The target is an SMP-LTD domain-containing protein from Dictyostelia.

Target sequence: MSLKIYWDRVTEKHSIKLMNYLNERISGLTETYDMVGEMKITNLSLGSKPPKFEIIQISDPDALILGNKSPNGIELRAKIGYDGDAYIGIQAEFKVNLPTPNFISFPVNVKVSNPIFSGIATVIYDTDKVCFCFLPENGDSPDDFTPLKDVKFETQLGDSAQQVLVDLDKLQNFIVDLIKTYLKKYLVFPNKMTIPLSEFNN

Starting nanobody, numbered sequentially like the target: QVQLQESGGGLVQAGGSLRLSCAASGNRYDILILGWYRQAPGKEREFVAAIDYGGDPNYADSVKGRFTISRDNAKNTVYLQMNSLKPEDTAVYYCASSPKRYWGQGTQVTVSS

A model of the two together, with the target as the first chain:
Amino acid sequence: MSLKIYWDRVTEKHSIKLMNYLNERISGLTETYDMVGEMKITNLSLGSKPPKFEIIQISDPDALILGNKSPNGIELRAKIGYDGDAYIGIQAEFKVNLPTPNFISFPVNVKVSNPIFSGIATVIYDTDKVCFCFLPENGDSPDDFTPLKDVKFETQLGDSAQQVLVDLDKLQNFIVDLIKTYLKKYLVFPNKMTIPLSEFNN
Amino acid sequence: QVQLQESGGGLVQAGGSLRLSCAASGNRYDILILGWYRQAPGKEREFVAAIDYGGDPNYADSVKGRFTISRDNAKNTVYLQMNSLKPEDTAVYYCASSPKRYWGQGTQVTVSS
Repeated sequence: MSLKIYWDRVTEKHSIKLMNYLNERISGLTETYDMVGEMKITNLSLGSKPPKFEIIQISDPDALILGNKSPNGIELRAKIGYDGDAYIGIQAEFKVNLPTPNFISFPVNVKVSNPIFSGIATVIYDTDKVCFCFLPENGDSPDDFTPLKDVKFETQLGDSAQQVLVDLDKLQNFIVDLIKTYLKKYLVFPNKMTIPLSEFNN
Repeated sequence: QVQLQESGGGLVQAGGSLRLSCAASGNRYDILILGWYRQAPGKEREFVAAIDYGGDPNYADSVKGRFTISRDNAKNTVYLQMNSLKPEDTAVYYCASSPKRYWGQGTQVTVSS
């Protein structure tokens, strides 16, 4: 009993906060692809299954990763895997730019579900903060690494009164590229997520 | 297996400069960060500087502004340019790697007053 309840603490509040955070950051990236217009996350579920953690190593913190920080603390290196039922619902505007720009645009609803994540990560508990990142592994270049291995898509054209199932490879590729971009920017070495421990005491 | 080889240490007068080099070989995913530590007699080994494979540096407060770290990914070599040296910079300087920790043999830097 005592060690399995942590996923019950993941509530609709956490899903709403994550959704709002992501929606604030989407608008700048849609300008890169001329076939995708306005884009908004309309719902988000973190699912019923927790990720799997396999602790590989416990050690002193690596000062090279922390920079100028004290080695007083603990580093965990873990293999993380996820193959659960999380999903994101996205509403997007898809554009046809022929014969002229913005000649036709239409709403598309996309469900991105059942992500498969895997990777080696490090968690460093320092005296005043926690740092997390995935470590690049295998492949042609560290810059090509992503912990996102697979997702499923369901795409529907039209509004709620009239919906047609469609397969829009370009929109799906754009969404996958966005997810990989955010993962690399925030969670993949040399980038890392840092949470000050003082934030817990509020 | 990672191998790290330091060079460039020596004796220099206070206010002088030295440039250390560390040639690395091995799996690139073991050496995403290369950096320098130093150990003075009777003291614990302390962090000096680090640089990741993207070229983003970090420095200990005691050397910031005086030392510059750089990396040549084509040669798998990291450099430490040490300017305005002080007697308290006297130490054995070790090259180190992360996320898999390997150490070089060390190179002596002695700063005389």

Every structure and every change in binding described here is a prediction, and none has been measured.

Trial 1 is L32N, in the nanobody's CDR1, and computed binding goes down. The leucine lies against the target's P136, P142 and F189, while asparagine reaches only F189. Nearby, the binder's R28 loses its hold on the target too. A small polar amide is probably a poor partner for these nonpolar rings. The starting design remains our baseline.

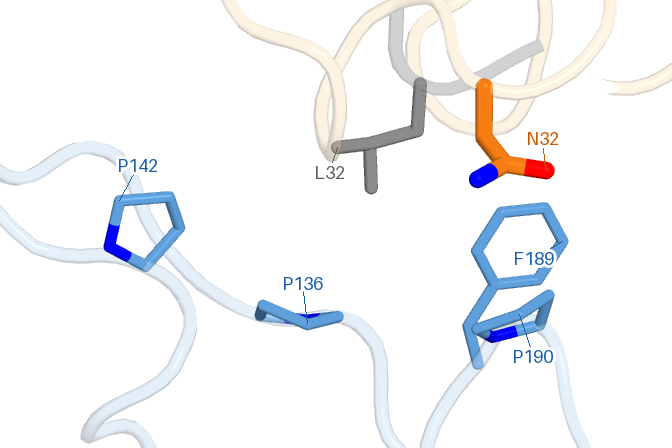
L32N near the target's P136, P142, F189 and P190, with the old side chain gray, the new one orange and target residues blue. The close-ups each come from a single predicted structure, whose polar contacts are dashed; some don't hold up in repeat predictions, and the text doesn't count them.

Trial 2 combines N58L in CDR2 with P99Q in CDR3, and computed binding falls sharply. In the baseline, N58 touches the target's G67, while P99 rests on the target's L135 and hydrogen-bonds through its backbone to R77. The variant cannot be placed reliably on the target, and we cannot say which substitution is responsible.

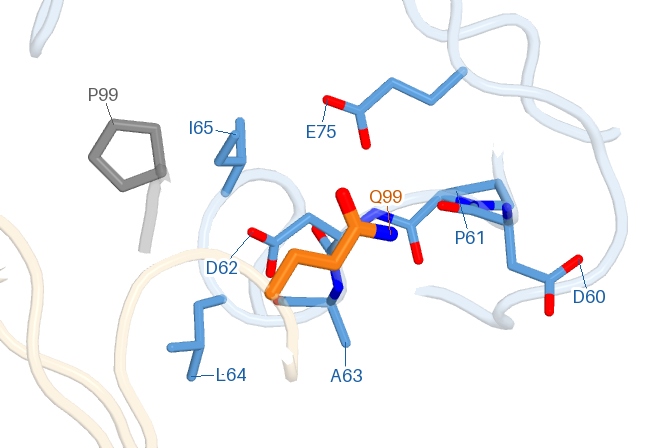
P99Q, with the variant laid onto the earlier pose, near target residues D60 to I65 and E75.

In trial 3, L32K comes with S97N in CDR3, and computed binding goes far down. The binder shifts, and lysine keeps only the target's F189 from the leucine's contacts. Position 97 just grazes the target's L64 with either side chain. A charge among nonpolar rings is a plausible cost, though the two substitutions are not separated.

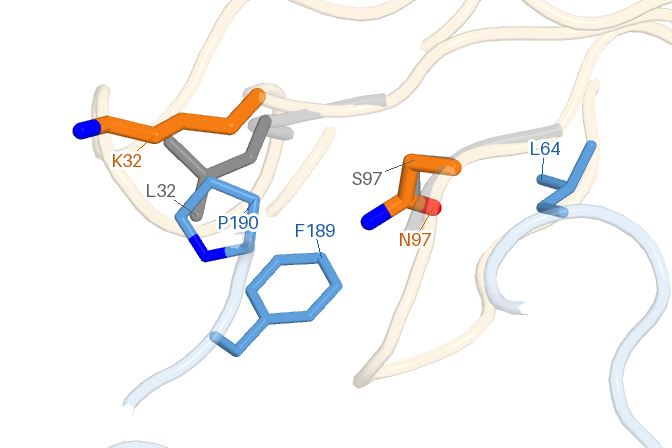
L32K and S97N, with the old binder laid onto the new pose, near the target's L64, F189 and P190.

With Y29R and L32Q, both in CDR1, trial 4 lowers computed binding. Y29 lies along the target's stretch from P136 to P142, hydrogen-bonding to the backbone of N138, G139 and S141. Arginine covers less of it and bonds to the D140 backbone instead, while glutamine at 32 retains only F189. The binder's R28 gains a salt bridge to the target's D143, evidently too little to compensate.

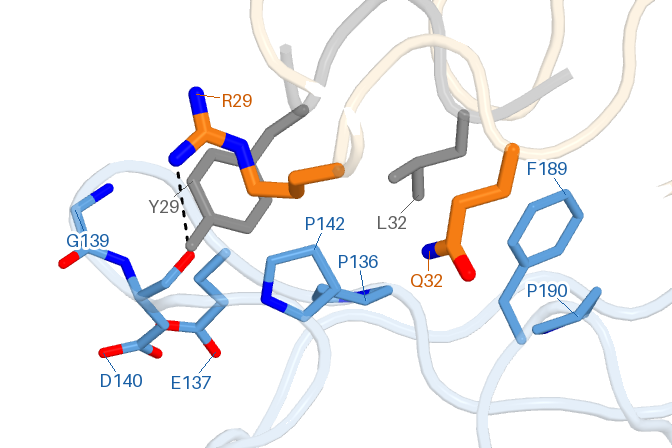
Y29R and L32Q near the target's P136, E137, G139, D140, P142, F189 and P190.

Trial 5 makes Y53T in CDR2, and computed binding holds about level. The tyrosine touches the target's P142, F189 and P190 and hydrogen-bonds to the F189 backbone, whereas threonine makes no lasting contact. New contacts from the binder's Y29 and P99 may offset that loss. A residue can look well connected and still be replaceable. We keep the baseline, with its tyrosine.

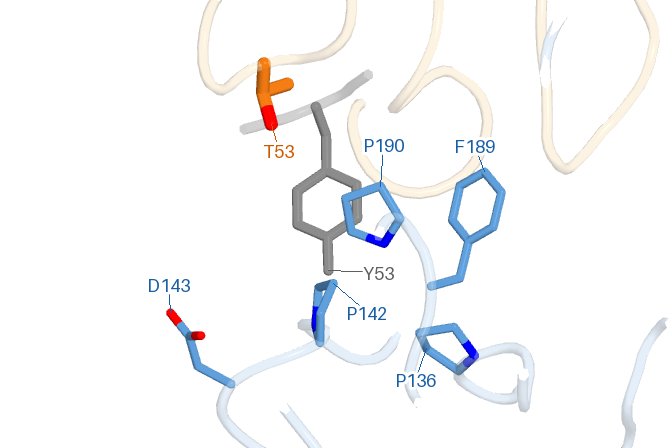
Y53T near the target's P136, P142, D143, F189 and P190.

For trial 6, the substitution is G35R, at the end of CDR1, and computed binding drops steeply. The glycine only brushes the target's L64, and with arginine no dependable bound arrangement emerges. Glycine may be leaving room for that leucine, room that a long, charged side chain would take away.

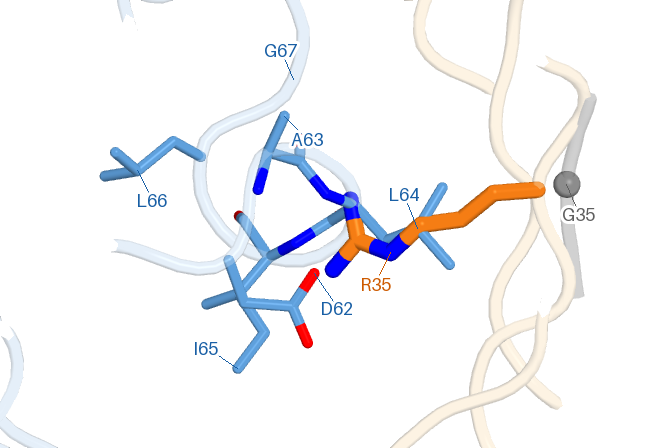
G35R, with the variant laid onto the earlier pose, near target residues D62 to G67.

Trial 7 tries Y29V, and computed binding goes down. Valine keeps none of the tyrosine's contacts along the target's loop, and the binder's L32 also comes away from the target's P136 and P142. Together with the arginine variant, this suggests that the long aromatic side chain, with its hydrogen-bonding tip, helps seat CDR1.

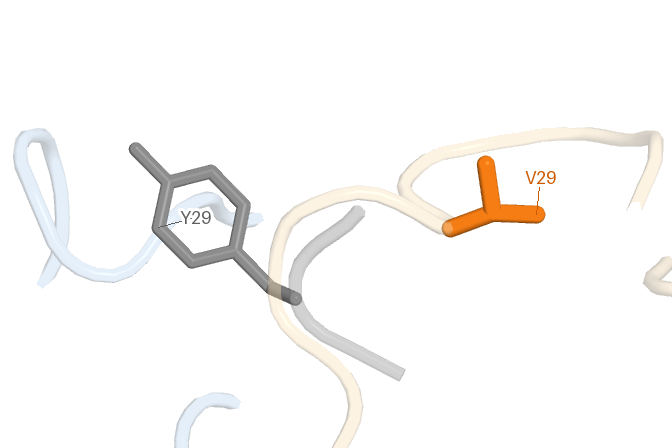
Y29V, with the old binder laid onto the new pose and no target residue close enough to draw.

Trial 8 pairs Y59K in CDR2 with S98R in CDR3, for a large fall in computed binding. Y59 has only a glancing contact with the target's N68, while S98 hydrogen-bonds to the target's D62 and touches L64. The variant's position is too uncertain to read contacts from. Arginine might be repelled by the target's nearby R77, but either substitution could be at fault.

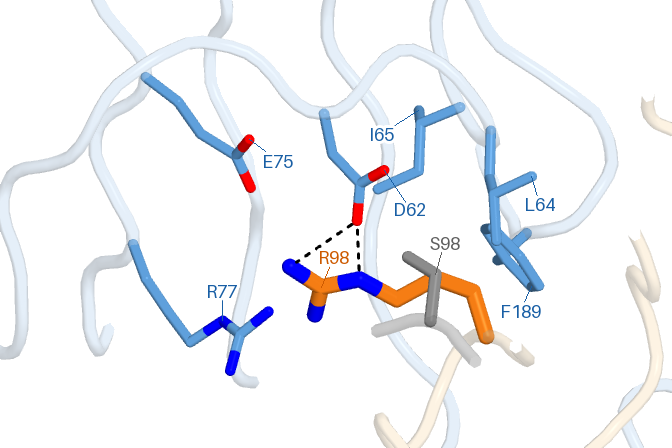
S98R near the target's D62, L64, I65, E75, R77 and F189.

In trial 9 we have L32R, and computed binding declines. Arginine reaches the target's F189 and P190 but gives up P136 and P142. Like the other polar residues tried here, it seems to suit this nonpolar patch less well than leucine.

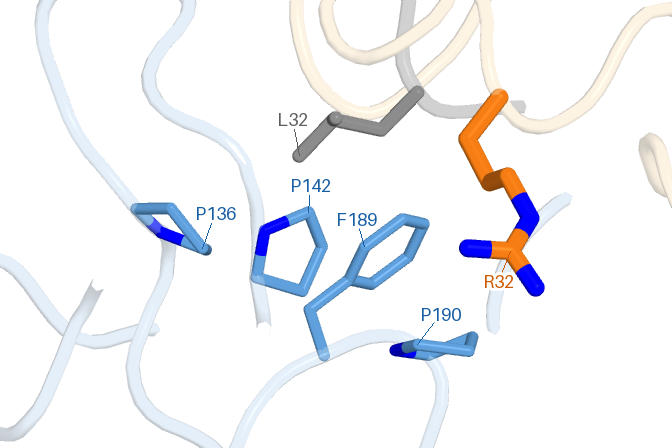
L32R near the target's P136, P142, F189 and P190.

R101W, in CDR3, is trial 10, and it sends computed binding far down. R101 forms a salt bridge with the target's D62. Tryptophan has no charge to offer that aspartate, and the variant finds no convincing placement, which suggests the charge pair is an anchor.

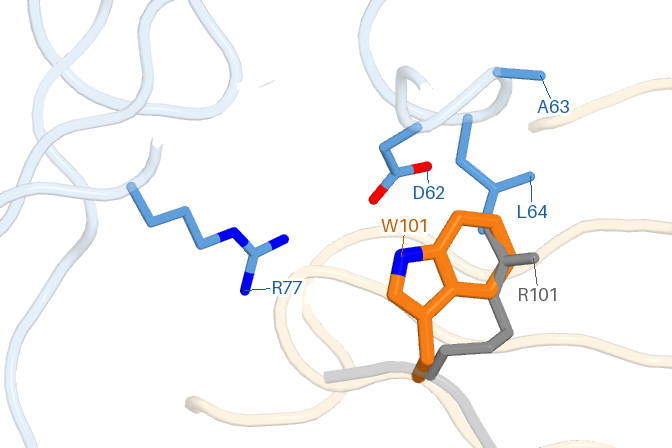
R101W near the target's D62, A63, L64 and R77.

Trial 11 is P99I, and computed binding drops heavily, leaving the complex poorly defined. Isoleucine could in principle supply a nonpolar contact with the target's L135, but it lacks proline's backbone constraint. Since the glutamine variant also fared badly, proline may be shaping CDR3 for its backbone hydrogen bond to the target's R77.

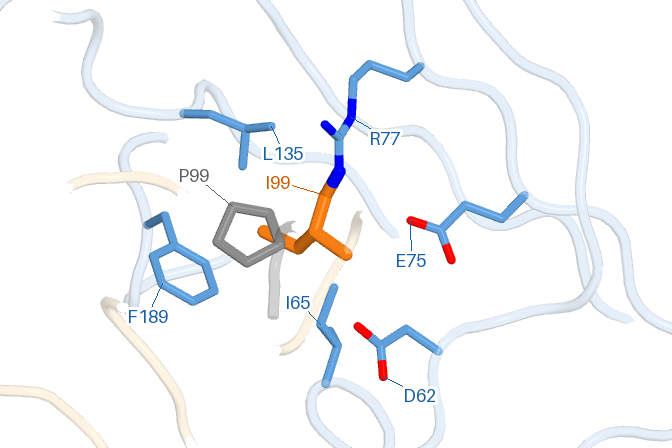
P99I near the target's D62, I65, E75, R77, L135 and F189.

With N58Y in trial 12, computed binding goes down. Tyrosine keeps the asparagine's contact with the target's G67, adds contact with L64 and hydrogen-bonds to that leucine's backbone. The interface looks richer, so the contacts do not explain this result.

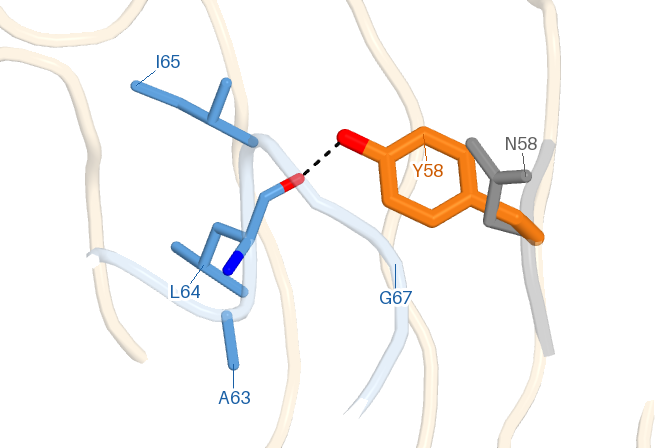
N58Y near the target's A63, L64, I65 and G67.

Trial 13 introduces I33K in CDR1, and computed binding falls a long way. I33 nestles against the target's L64, I65 and F189, a thoroughly hydrophobic cluster. The lysine variant has no trustworthy placement, probably because burying a charge there, without a partner, is costly.

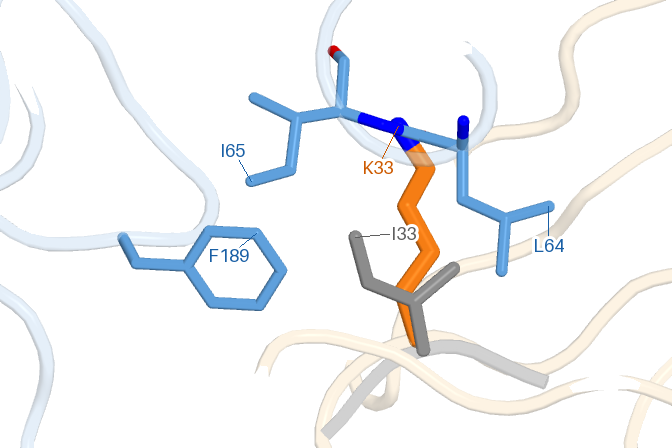
I33K near the target's L64, I65 and F189.

Trial 14 combines L32W with S98Y, and computed binding goes up. The binder shifts, and tryptophan lies against the target's F189 and P190, leaving P136 and P142. Y98 loses the serine's hydrogen bond to the target's D62 but makes one to E75, and spreads across D62, L64, I65 and F189. The binder's R28 and Y29 now form a salt bridge and a hydrogen bond, respectively, with the target's D143.

Arginine at 32 reached the same residues as tryptophan, so an uncharged aromatic surface may be what suits them. Neither substitution is tested alone, however, and the credit belongs to the pair. Both carry forward into the new baseline.

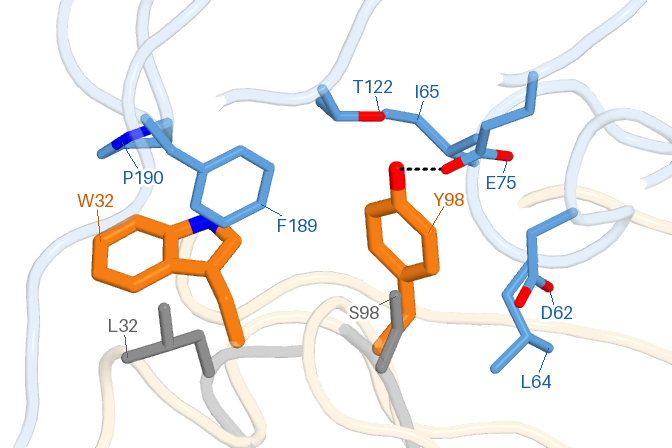
L32W and S98Y near the target's D62, L64, I65, E75, T122, F189 and P190.

On that baseline, trial 15 makes D30F and G35A, and computed binding goes down sharply. D30, in CDR1, has no persistent contact, and G35 only skims the target's L64. The variant cannot be docked with any certainty. Even a methyl group might crowd position 35, consistent with the arginine result, but the exposed phenylalanine could also be responsible.

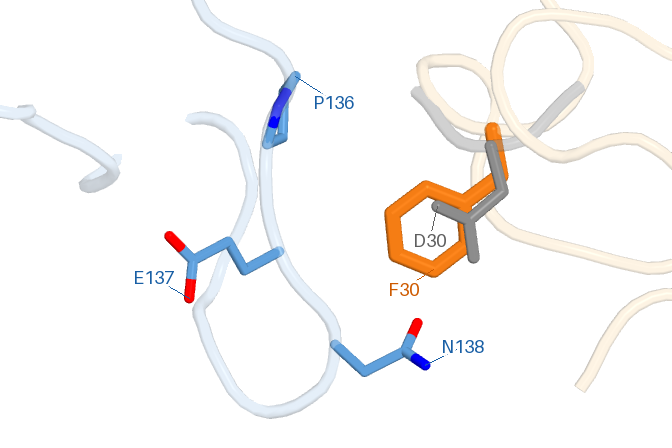
D30F near the target's P136, E137 and N138.

Trial 16 is R28T, in CDR1, and the fall in computed binding is large. In this baseline R28 forms the salt bridge with the target's D143. Threonine is short and neutral, and the variant has no settled placement, so this charge pair appears to be another anchor.

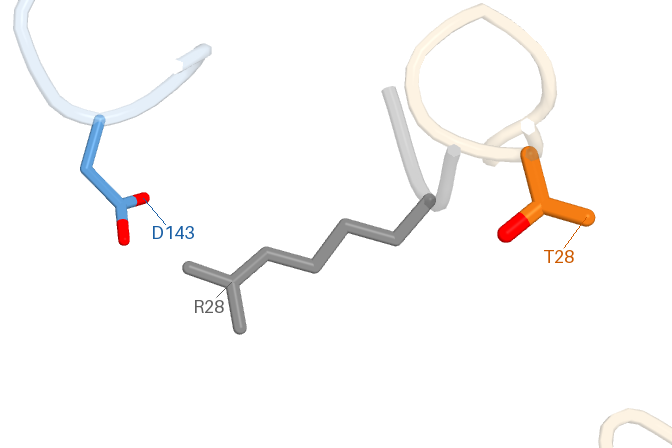
R28T, with the variant laid onto the earlier pose, near the target's D143.

In trial 17, K100W in CDR3 raises computed binding. The lysine makes no stable contact, whereas tryptophan settles against the target's I120, on a strand, and L135, in a loop. The likely gain comes from covering hydrophobic surface without sacrificing an existing interaction. This substitution is kept.

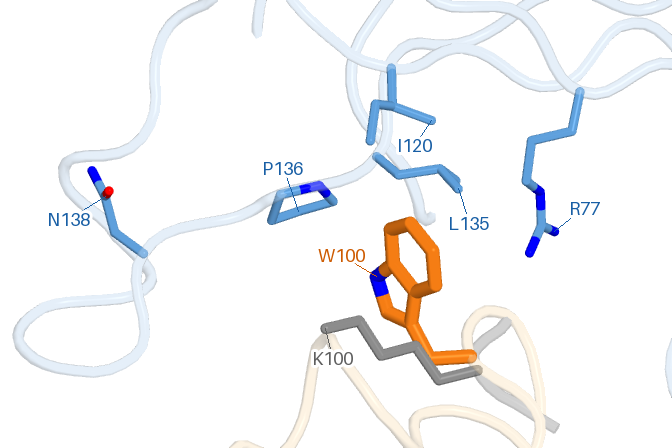
K100W near the target's R77, I120, L135, P136 and N138.

That gives us the best design of the run, carrying L32W, S98Y and K100W. Its computed binding is above that of the start, and its predicted interface is moderately confident.

Final sequence: QVQLQESGGGLVQAGGSLRLSCAASGNRYDIWILGWYRQAPGKEREFVAAIDYGGDPNYADSVKGRFTISRDNAKNTVYLQMNSLKPEDTAVYYCASYPWRYWGQGTQVTVSS

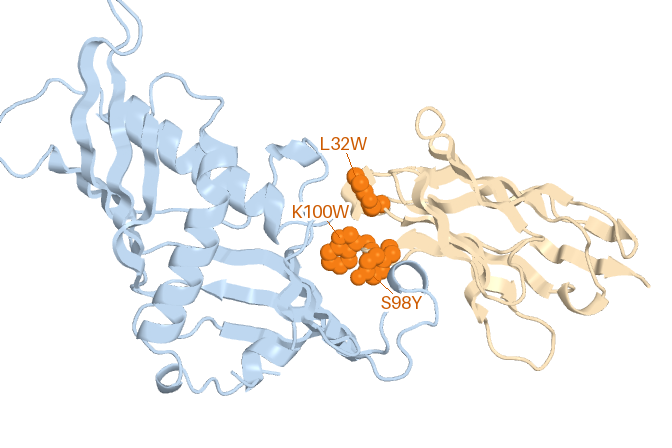
The final complex, with the target pale blue, the binder pale orange and the side chains that differ from the start as orange spheres.

So what does this target want? The predictions favor a hydrophobic center with charge pairs at its edges. The target's helical L64 and I65 take the binder's I33, with Y37, F47 and A50 also surrounding L64. Aromatic side chains extend that center: W32 against the target's F189 and P190 together with Y98 reaching to E75, and W100 over I120 and L135. At the edges, the predictions favor arginines at binder positions 28 and 101, facing the target's D143 and D62. They also favor keeping tyrosine at 29, glycine at 35, asparagine at 58 and proline at 99, while position 53 tolerates threonine in the starting design.

The changes they disfavor are polar or charged side chains at 32, a charge at 33, bulk at 35, and loss of either arginine or the proline. And as positions 53 and 58 show, gaining or losing contacts does not by itself tell us which way computed binding will move.